The binder covered a largely helical face of bacterial holo-[acyl-carrier-protein] synthase, where hydrophobic side chains lay among arginines, beside a short stretch of strand and a loop. The binder was a 70-residue miniprotein that presented its second and third helices to this surface.

The target sequence was: MIKGIGVDIVEISRIKEAVSRYGDRFLKRVFTQKELSYCQAHKAIRFPELAVRFAAKEAYAKANGTGITATLSWKHIEIVNDKAGKPHIYINGKKKPKIHVSLSHERNTAIAFVVME

The starting binder sequence was: MIDDEEVDRTARRVAREYEEELRRGMPEGEMSLLALILALELYDDEAAADRFYRRLFAEFMRLAEEAERQ

Predicted structure:
């Protein structure tokens, strides 16, 4: 039984602008260190990967029905890719196998889709 | 100390500045990112920024929803 669905779309250039203007204040507010390590290669940020993770956190918040709150912050929602490259959602460090996420990006658009069983 | 009521009032005032853009249609993810950016711009205090973000995003959603009904 599906208990919740969420989708979110964000422009990658908006994420680039936020990083350009606010740097670590933005990055460390939204993303875990593990996510940042995954999204950085050769001292460069992979902005499409960063943007899909932002969209995924928003999509999760919509599927959960609570939004981002004092008890469910950006960093409590973590997206981690497995060895095959499949993304998984962790909430407060615990993998959630009944919560599914799909990520896609093209040009300047990043999209994430979350289904909660 | 930052006054919660003043944060809330500021969020409502700022939200109205975006009313026209919201009427043209803004995806929820963009509303959320904009609210976060504005919170970071206006508040160094983490608790105040969190409160501002939540209030502003809620106002954006309310205004966008009202525009769809009209």

All structures and binding effects described here came from computation, and none was measured. Each design was made from, and compared with, the best one up to that point, called the parent.

The binder bearing E30→Q and F57→R was predicted to outperform the starting design. On the second helix, E30 had formed a salt bridge with target R14, whereas the glutamine only grazed I9 and R14. On the third helix, F57 had made no lasting contact, but the arginine paired with target E58. This new charge pair may have outweighed the lost one, although the edits were not tested apart. Both were carried forward.

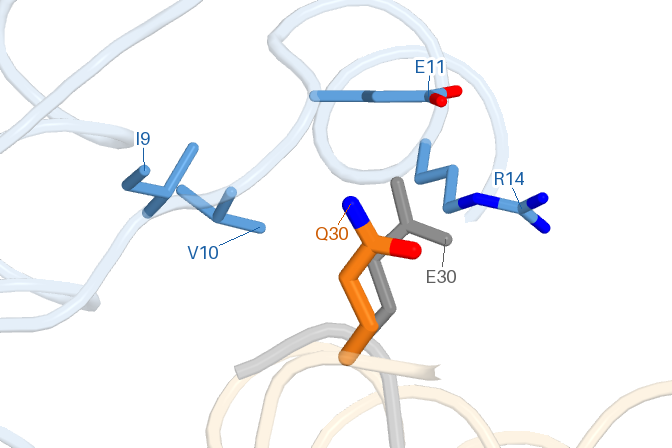
E30→Q beside target I9, V10, E11 and R14, with the old side chain in gray, the new one in orange and target residues in blue. Dashes in these pictures mark polar contacts in a single prediction; some don't hold up in repeat predictions, and the text doesn't count them.

For the variant with L36→Y and E46→D, the computed result was a loss of binding relative to the parent. L36, on the second helix, had rested against target F26 and R29; the tyrosine left F26 and reached V30 and W74. The shorter acid at 46, on the third helix, kept the salt bridge to target R29 but lost that to R25. Either change could have been costly, and the parent was retained.

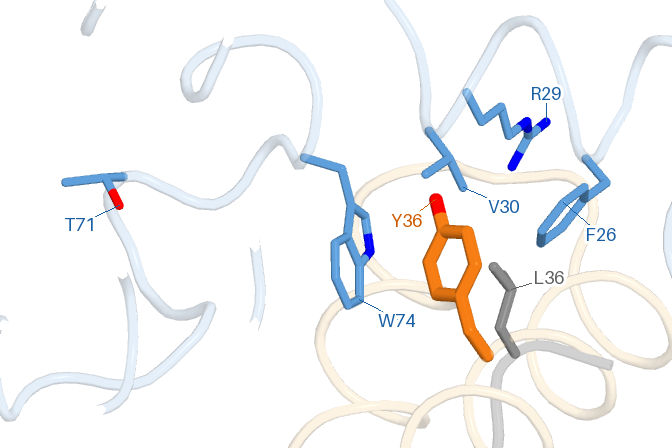
L36→Y with target F26, R29, V30, T71 and W74.

Introducing L36→W, L40→I and R54→H brought a predicted decline in binding. The tryptophan spread over target R29, V30, F54 and W74 but, like the tyrosine, abandoned F26. The isoleucine lost the leucine's contact with target Y22, while the histidine exchanged contact with A70 for packing and a backbone hydrogen bond at I68. Binder E46 also lost its salt bridge to R29. The aromatic replacements together suggested that a wider reach at 36 was no substitute for the fit of leucine.

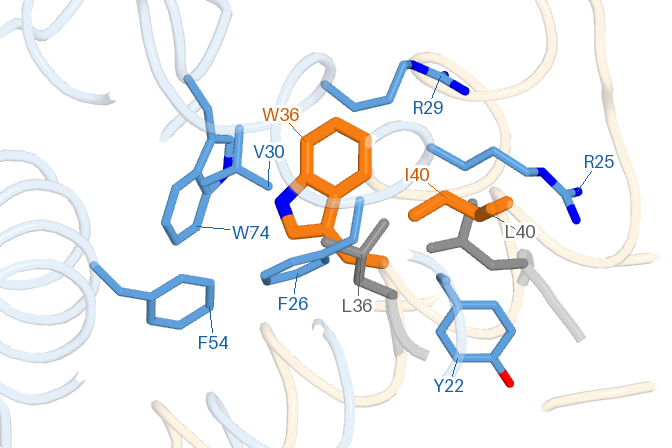
L40→I and L36→W with target Y22, R25, F26, R29, V30, F54 and W74.

The variant with E28→D and D44→A, set against the parent, was modelled as an equivalent binder. Aspartate at 28, on the second helix, lay against target K62 as glutamate had. Alanine at 44, in the loop between the two contacting helices, gave up a salt bridge to target R25, which therefore appeared dispensable. Neither edit was kept.

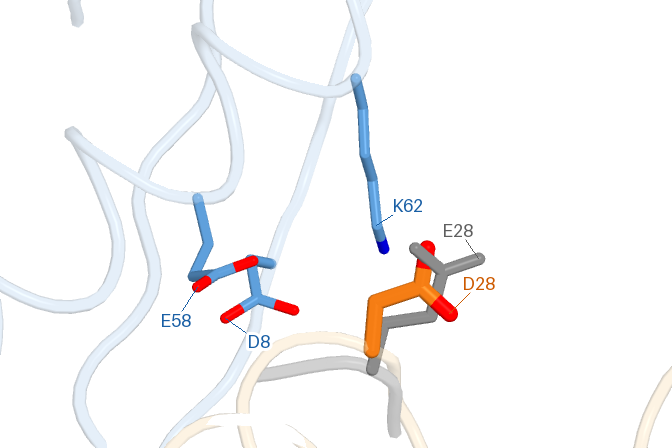
E28→D with target D8, E58 and K62.

The binder bearing L33→P and L40→N was predicted to fall far short of the parent. Both leucines belonged to the second helix, with L33 nestled among target R14, I15, F26 and F54, and L40 against Y22, R25 and F26. The variant could not be placed reliably, so its contacts were unknown. Proline disrupts helices and asparagine is poorly suited to a hydrophobic patch, making either a plausible cause.

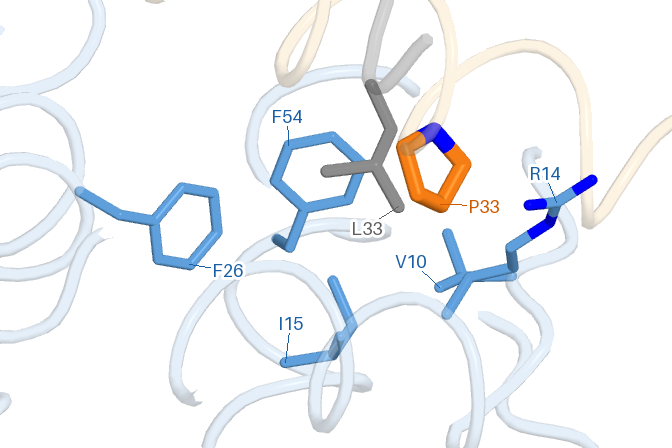
L33→P with target V10, R14, I15, F26 and F54.

With L33→V and D50→K, the computed outcome was a large loss, again without a trustworthy binding mode. Valine is shorter than leucine and might have left the hydrophobic site underfilled. D50, on the third helix, had formed a salt bridge with target R29, so lysine would have put like charges together.

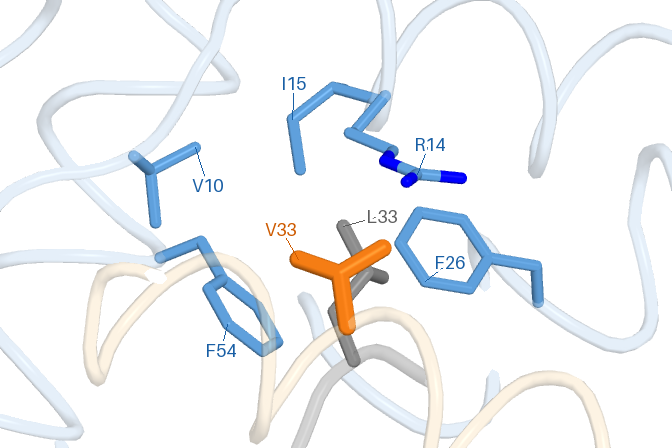
L33→V with target V10, R14, I15, F26 and F54.

Introducing E41→M and Y43→E lowered predicted binding. E41, late in the second helix, had made a salt bridge with target R21 and a hydrogen bond with Y22, whereas methionine merely brushed Y22. Loop residue 43 kept its backbone hydrogen bond to target R25. The lost polar contacts offered one explanation, though binder R54 also came away from T69.

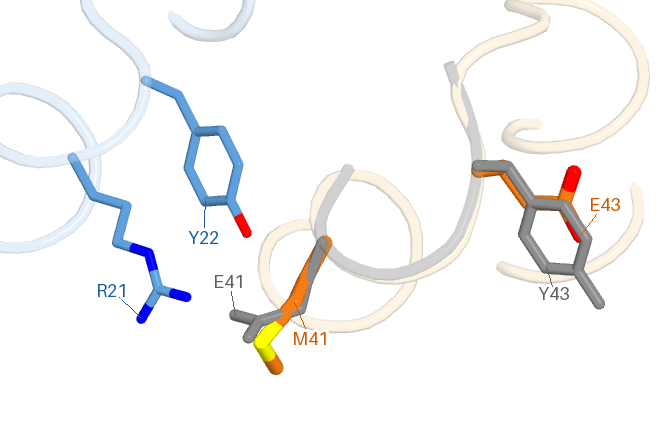
E41→M and Y43→E with target R21 and Y22.

The variant with L33→I and E41→L was expected to bind far more weakly than the parent, and its position on the target was uncertain. Leucine at 41 could not supply the glutamate's bonds to target R21 and Y22. Isoleucine preserved the size of L33 but branches nearer the backbone, so shape may have mattered as well as hydrophobicity beside target I15, F26 and F54.

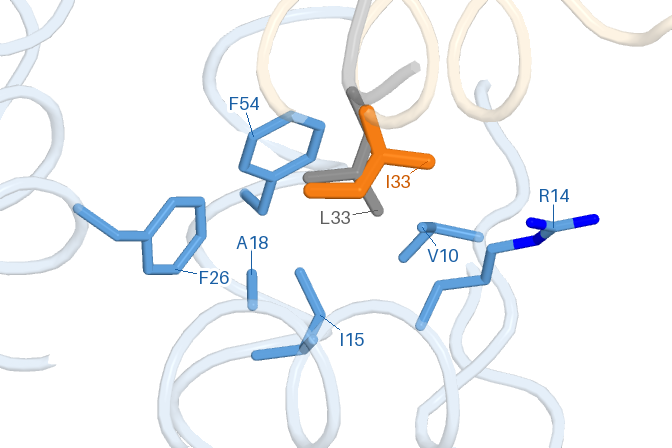
L33→I with target V10, R14, I15, A18, F26 and F54.

The binder bearing I37→M, E46→D and R54→L outperformed the parent by a wide margin in the predictions. On the second helix, methionine kept the isoleucine's contacts with target A18 and Y22, extended to E17 and added a hydrogen bond to Y22 involving the backbone. Binder E41 also settled against Y22. D46 this time paired with both target R25 and R29, and L54 lay against T69 and A70 as arginine had. A flexible side chain at 37 may have fitted better, and removing a positive charge may have suited this arginine-rich face. No single edit could be credited, and all three passed into the new parent.

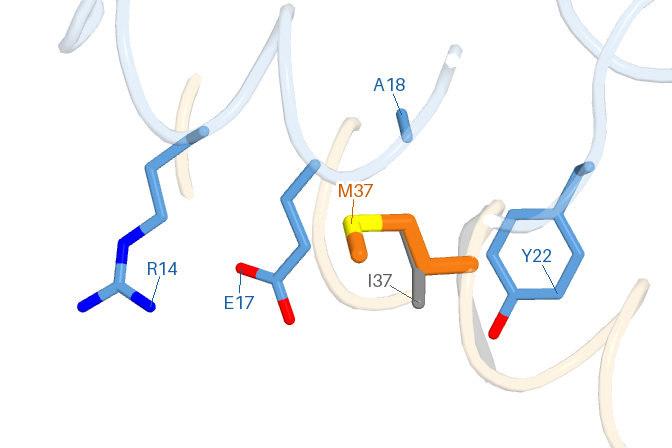
I37→M with target R14, E17, A18 and Y22.

For the variant with E21→R and Y53→F, computed binding was on a par with the parent. Residue 21, on the first helix, had lacked a steady contact, and the arginine now approached the like charge of target R14. On the third helix, phenylalanine kept the tyrosine's contact with target W74 and also met I68, suggesting that the hydroxyl was not essential here. The parent was unchanged.

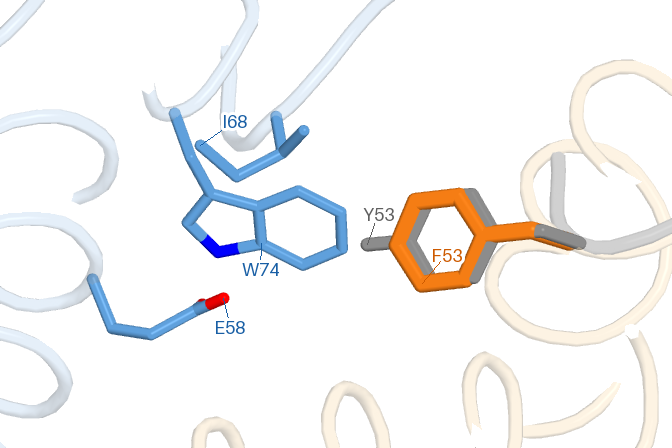
Y53→F with target E58, I68 and W74.

Introducing L33→M and L40→F produced a decline in predicted binding. Methionine met the same target residues as L33, and phenylalanine added R29 to the contacts of L40. However, binder D46 lost its salt bridge to R29 and E41 its packing against Y22, perhaps because the larger ring crowded its neighbours. Unlike the earlier replacements at 33, methionine left a defined complex, possibly because it is long and unbranched.

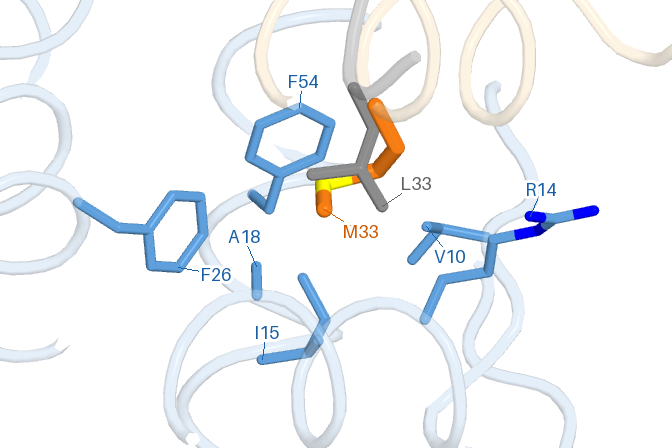
L33→M with target V10, R14, I15, A18, F26 and F54.

The variant with E41→D and D50→V was modelled as a weaker binder than the parent. Aspartate at 41 preserved the interactions with target R21 and Y22, but valine at 50 lost the salt bridge to R29 and scarcely reached it. This pointed to a preference for an acid at 50, which a new pairing of binder E28 with target K62 apparently did not offset.

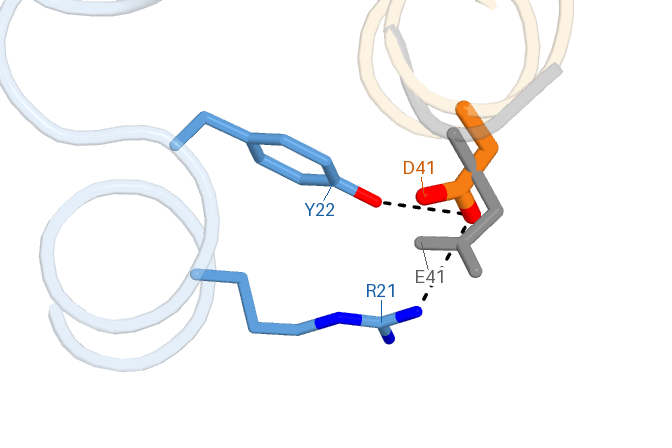
E41→D with target R21 and Y22.

The binder bearing D46→G, L54→A and R57→L was predicted to perform far below the parent. All three edits weakened contacts along the third helix. Glycine lost the salt bridges to target R25 and R29, alanine only skimmed the loop at I68 and T69, and leucine could not pair with E58. Glycine may also have loosened the helix, but the contributions could not be separated.

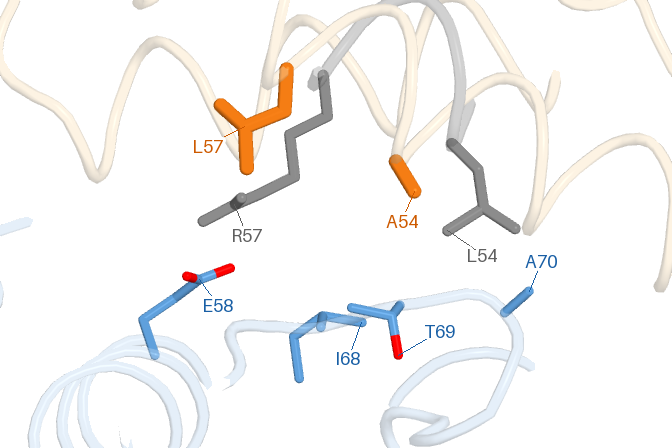
L54→A and R57→L with target E58, I68, T69 and A70.

With L33→V, L40→P and Y43→E, the computed result was a severe loss, and no dependable arrangement of the complex emerged. Two leucines that had covered target F26 were replaced, one by a probable helix breaker, and the fate of the backbone bond from 43 to R25 could not be judged. Every design with valine, isoleucine or proline at 33 had now fared very poorly, though always alongside other edits.

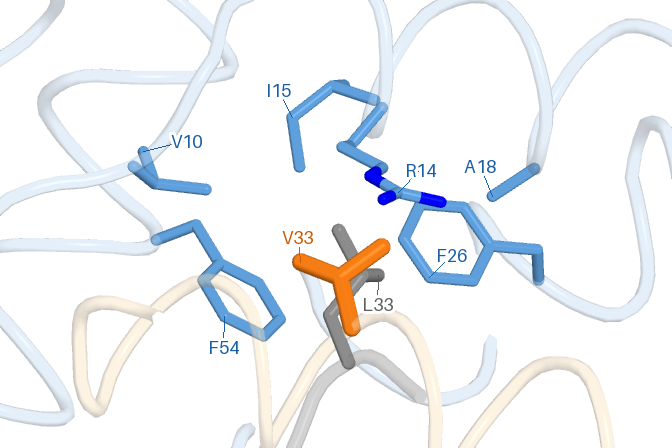
L33→V with target V10, R14, I15, A18, F26 and F54.

Introducing E41→K and A49→V gave no appreciable shift in predicted binding. Lysine still lay against target Y22 but lost the hydrogen bond to it and the salt bridge to R21. On the third helix, valine made firm contact with target R29, which alanine had hardly reached. A gain and a loss may have cancelled; in any case, an acid at 41 was not indispensable. The edits were not adopted.

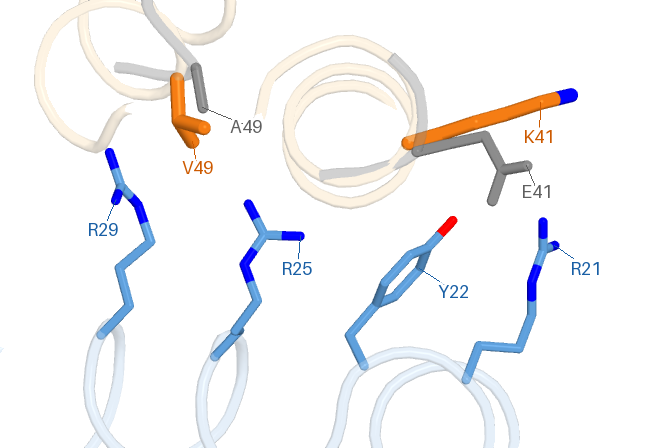
E41→K and A49→V with target R21, Y22, R25 and R29.

The variant with D44→L and A49→V, set against the parent, was predicted to be a stronger binder. Valine again lay against target R29, this time with binder E41 intact, and binder S32 gained packing against E58. Residue 44 made only marginal contact with target R25 before and after, so its contacts explained little. The result was consistent with a benefit from valine covering the arginine's aliphatic stem, and both edits were carried forward.

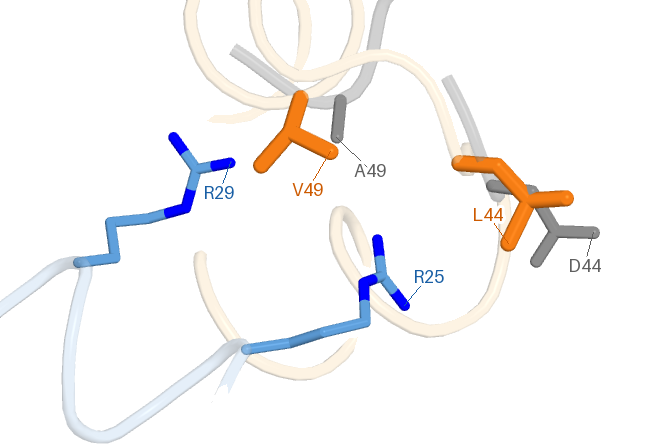
A49→V and D44→L with target R25 and R29.

The binder bearing E28→S, L42→K and Y53→F underperformed this new parent in the predictions. Serine had only a fleeting hold on target K62, and residue 42 stayed clear of the target. Phenylalanine moved from target I68 towards T71 and L72 while keeping W74. Binder S32 and R57 lost interactions with E58, and L54 left T69, suggesting that this side of the interface had shifted.

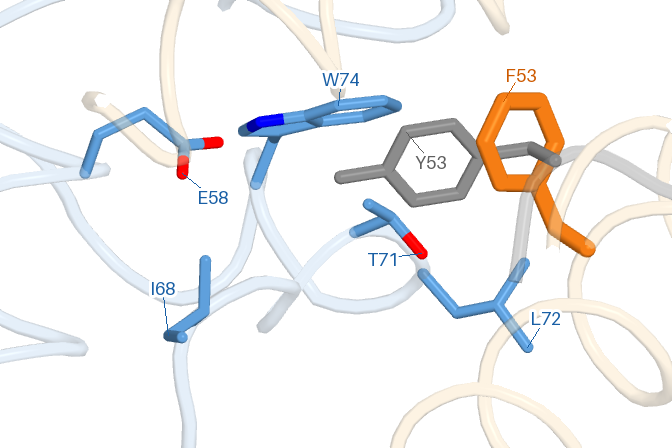
Y53→F with target E58, I68, T71, L72 and W74.

For the variant with E21→R, E28→S and Y53→F, the computed result was a loss relative to the parent. Arginine at 21 found no stable partner, serine traded target K62 for a backbone hydrogen bond with D8, and phenylalanine left I68 and W74 for L72. Binder D46 and L54 also lost their holds on R29 and T69. Because E21→R with Y53→F had been neutral, suspicion fell on E28→S, although that comparison involved an earlier parent.

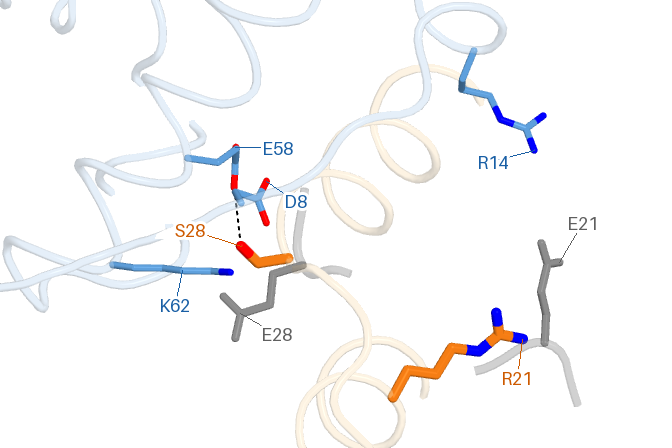
E28→S and E21→R with target D8, R14, E58 and K62.

The best design overall was therefore the one that added D44→L and A49→V to E30→Q, F57→R, I37→M, E46→D and R54→L. It was predicted to bind far better than the starting design, with a confidently modelled interface.

Its sequence was: MIDDEEVDRTARRVAREYEEELRRGMPEGQMSLLALMLALELYLDDAAVDRFYLRLRAEFMRLAEEAERQ

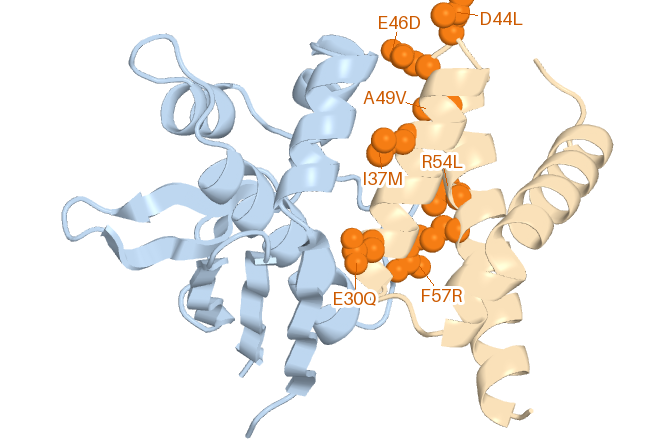
The final complex, with the target in pale blue, the binder in pale orange and side chains that differ from the start as orange spheres.

Within the limits of edits tested in combination, the predictions favored a hydrophobic ridge on the binder's second helix. It comprised leucine at 33 against target I15, F26 and F54, leucines at 36 and 40 over F26, and methionine at 37 beside A18 and Y22. On the third helix, they favored valine at 49 against target R29, tyrosine at 53 against I68 and W74, and leucine at 54 beside T69.

Around this core, they favored complementary charges: binder acids at 46 and 50 for target R29, arginine at 57 for E58 and, less strictly, acids at 41 for R21 and at 28 near K62. Position 44 did not need its charge. The predictions argued against proline in the second helix, valine or isoleucine at 33, aromatic bulk at 36 or 40, and stripping the third helix of the side chains that met the target's charges and loop.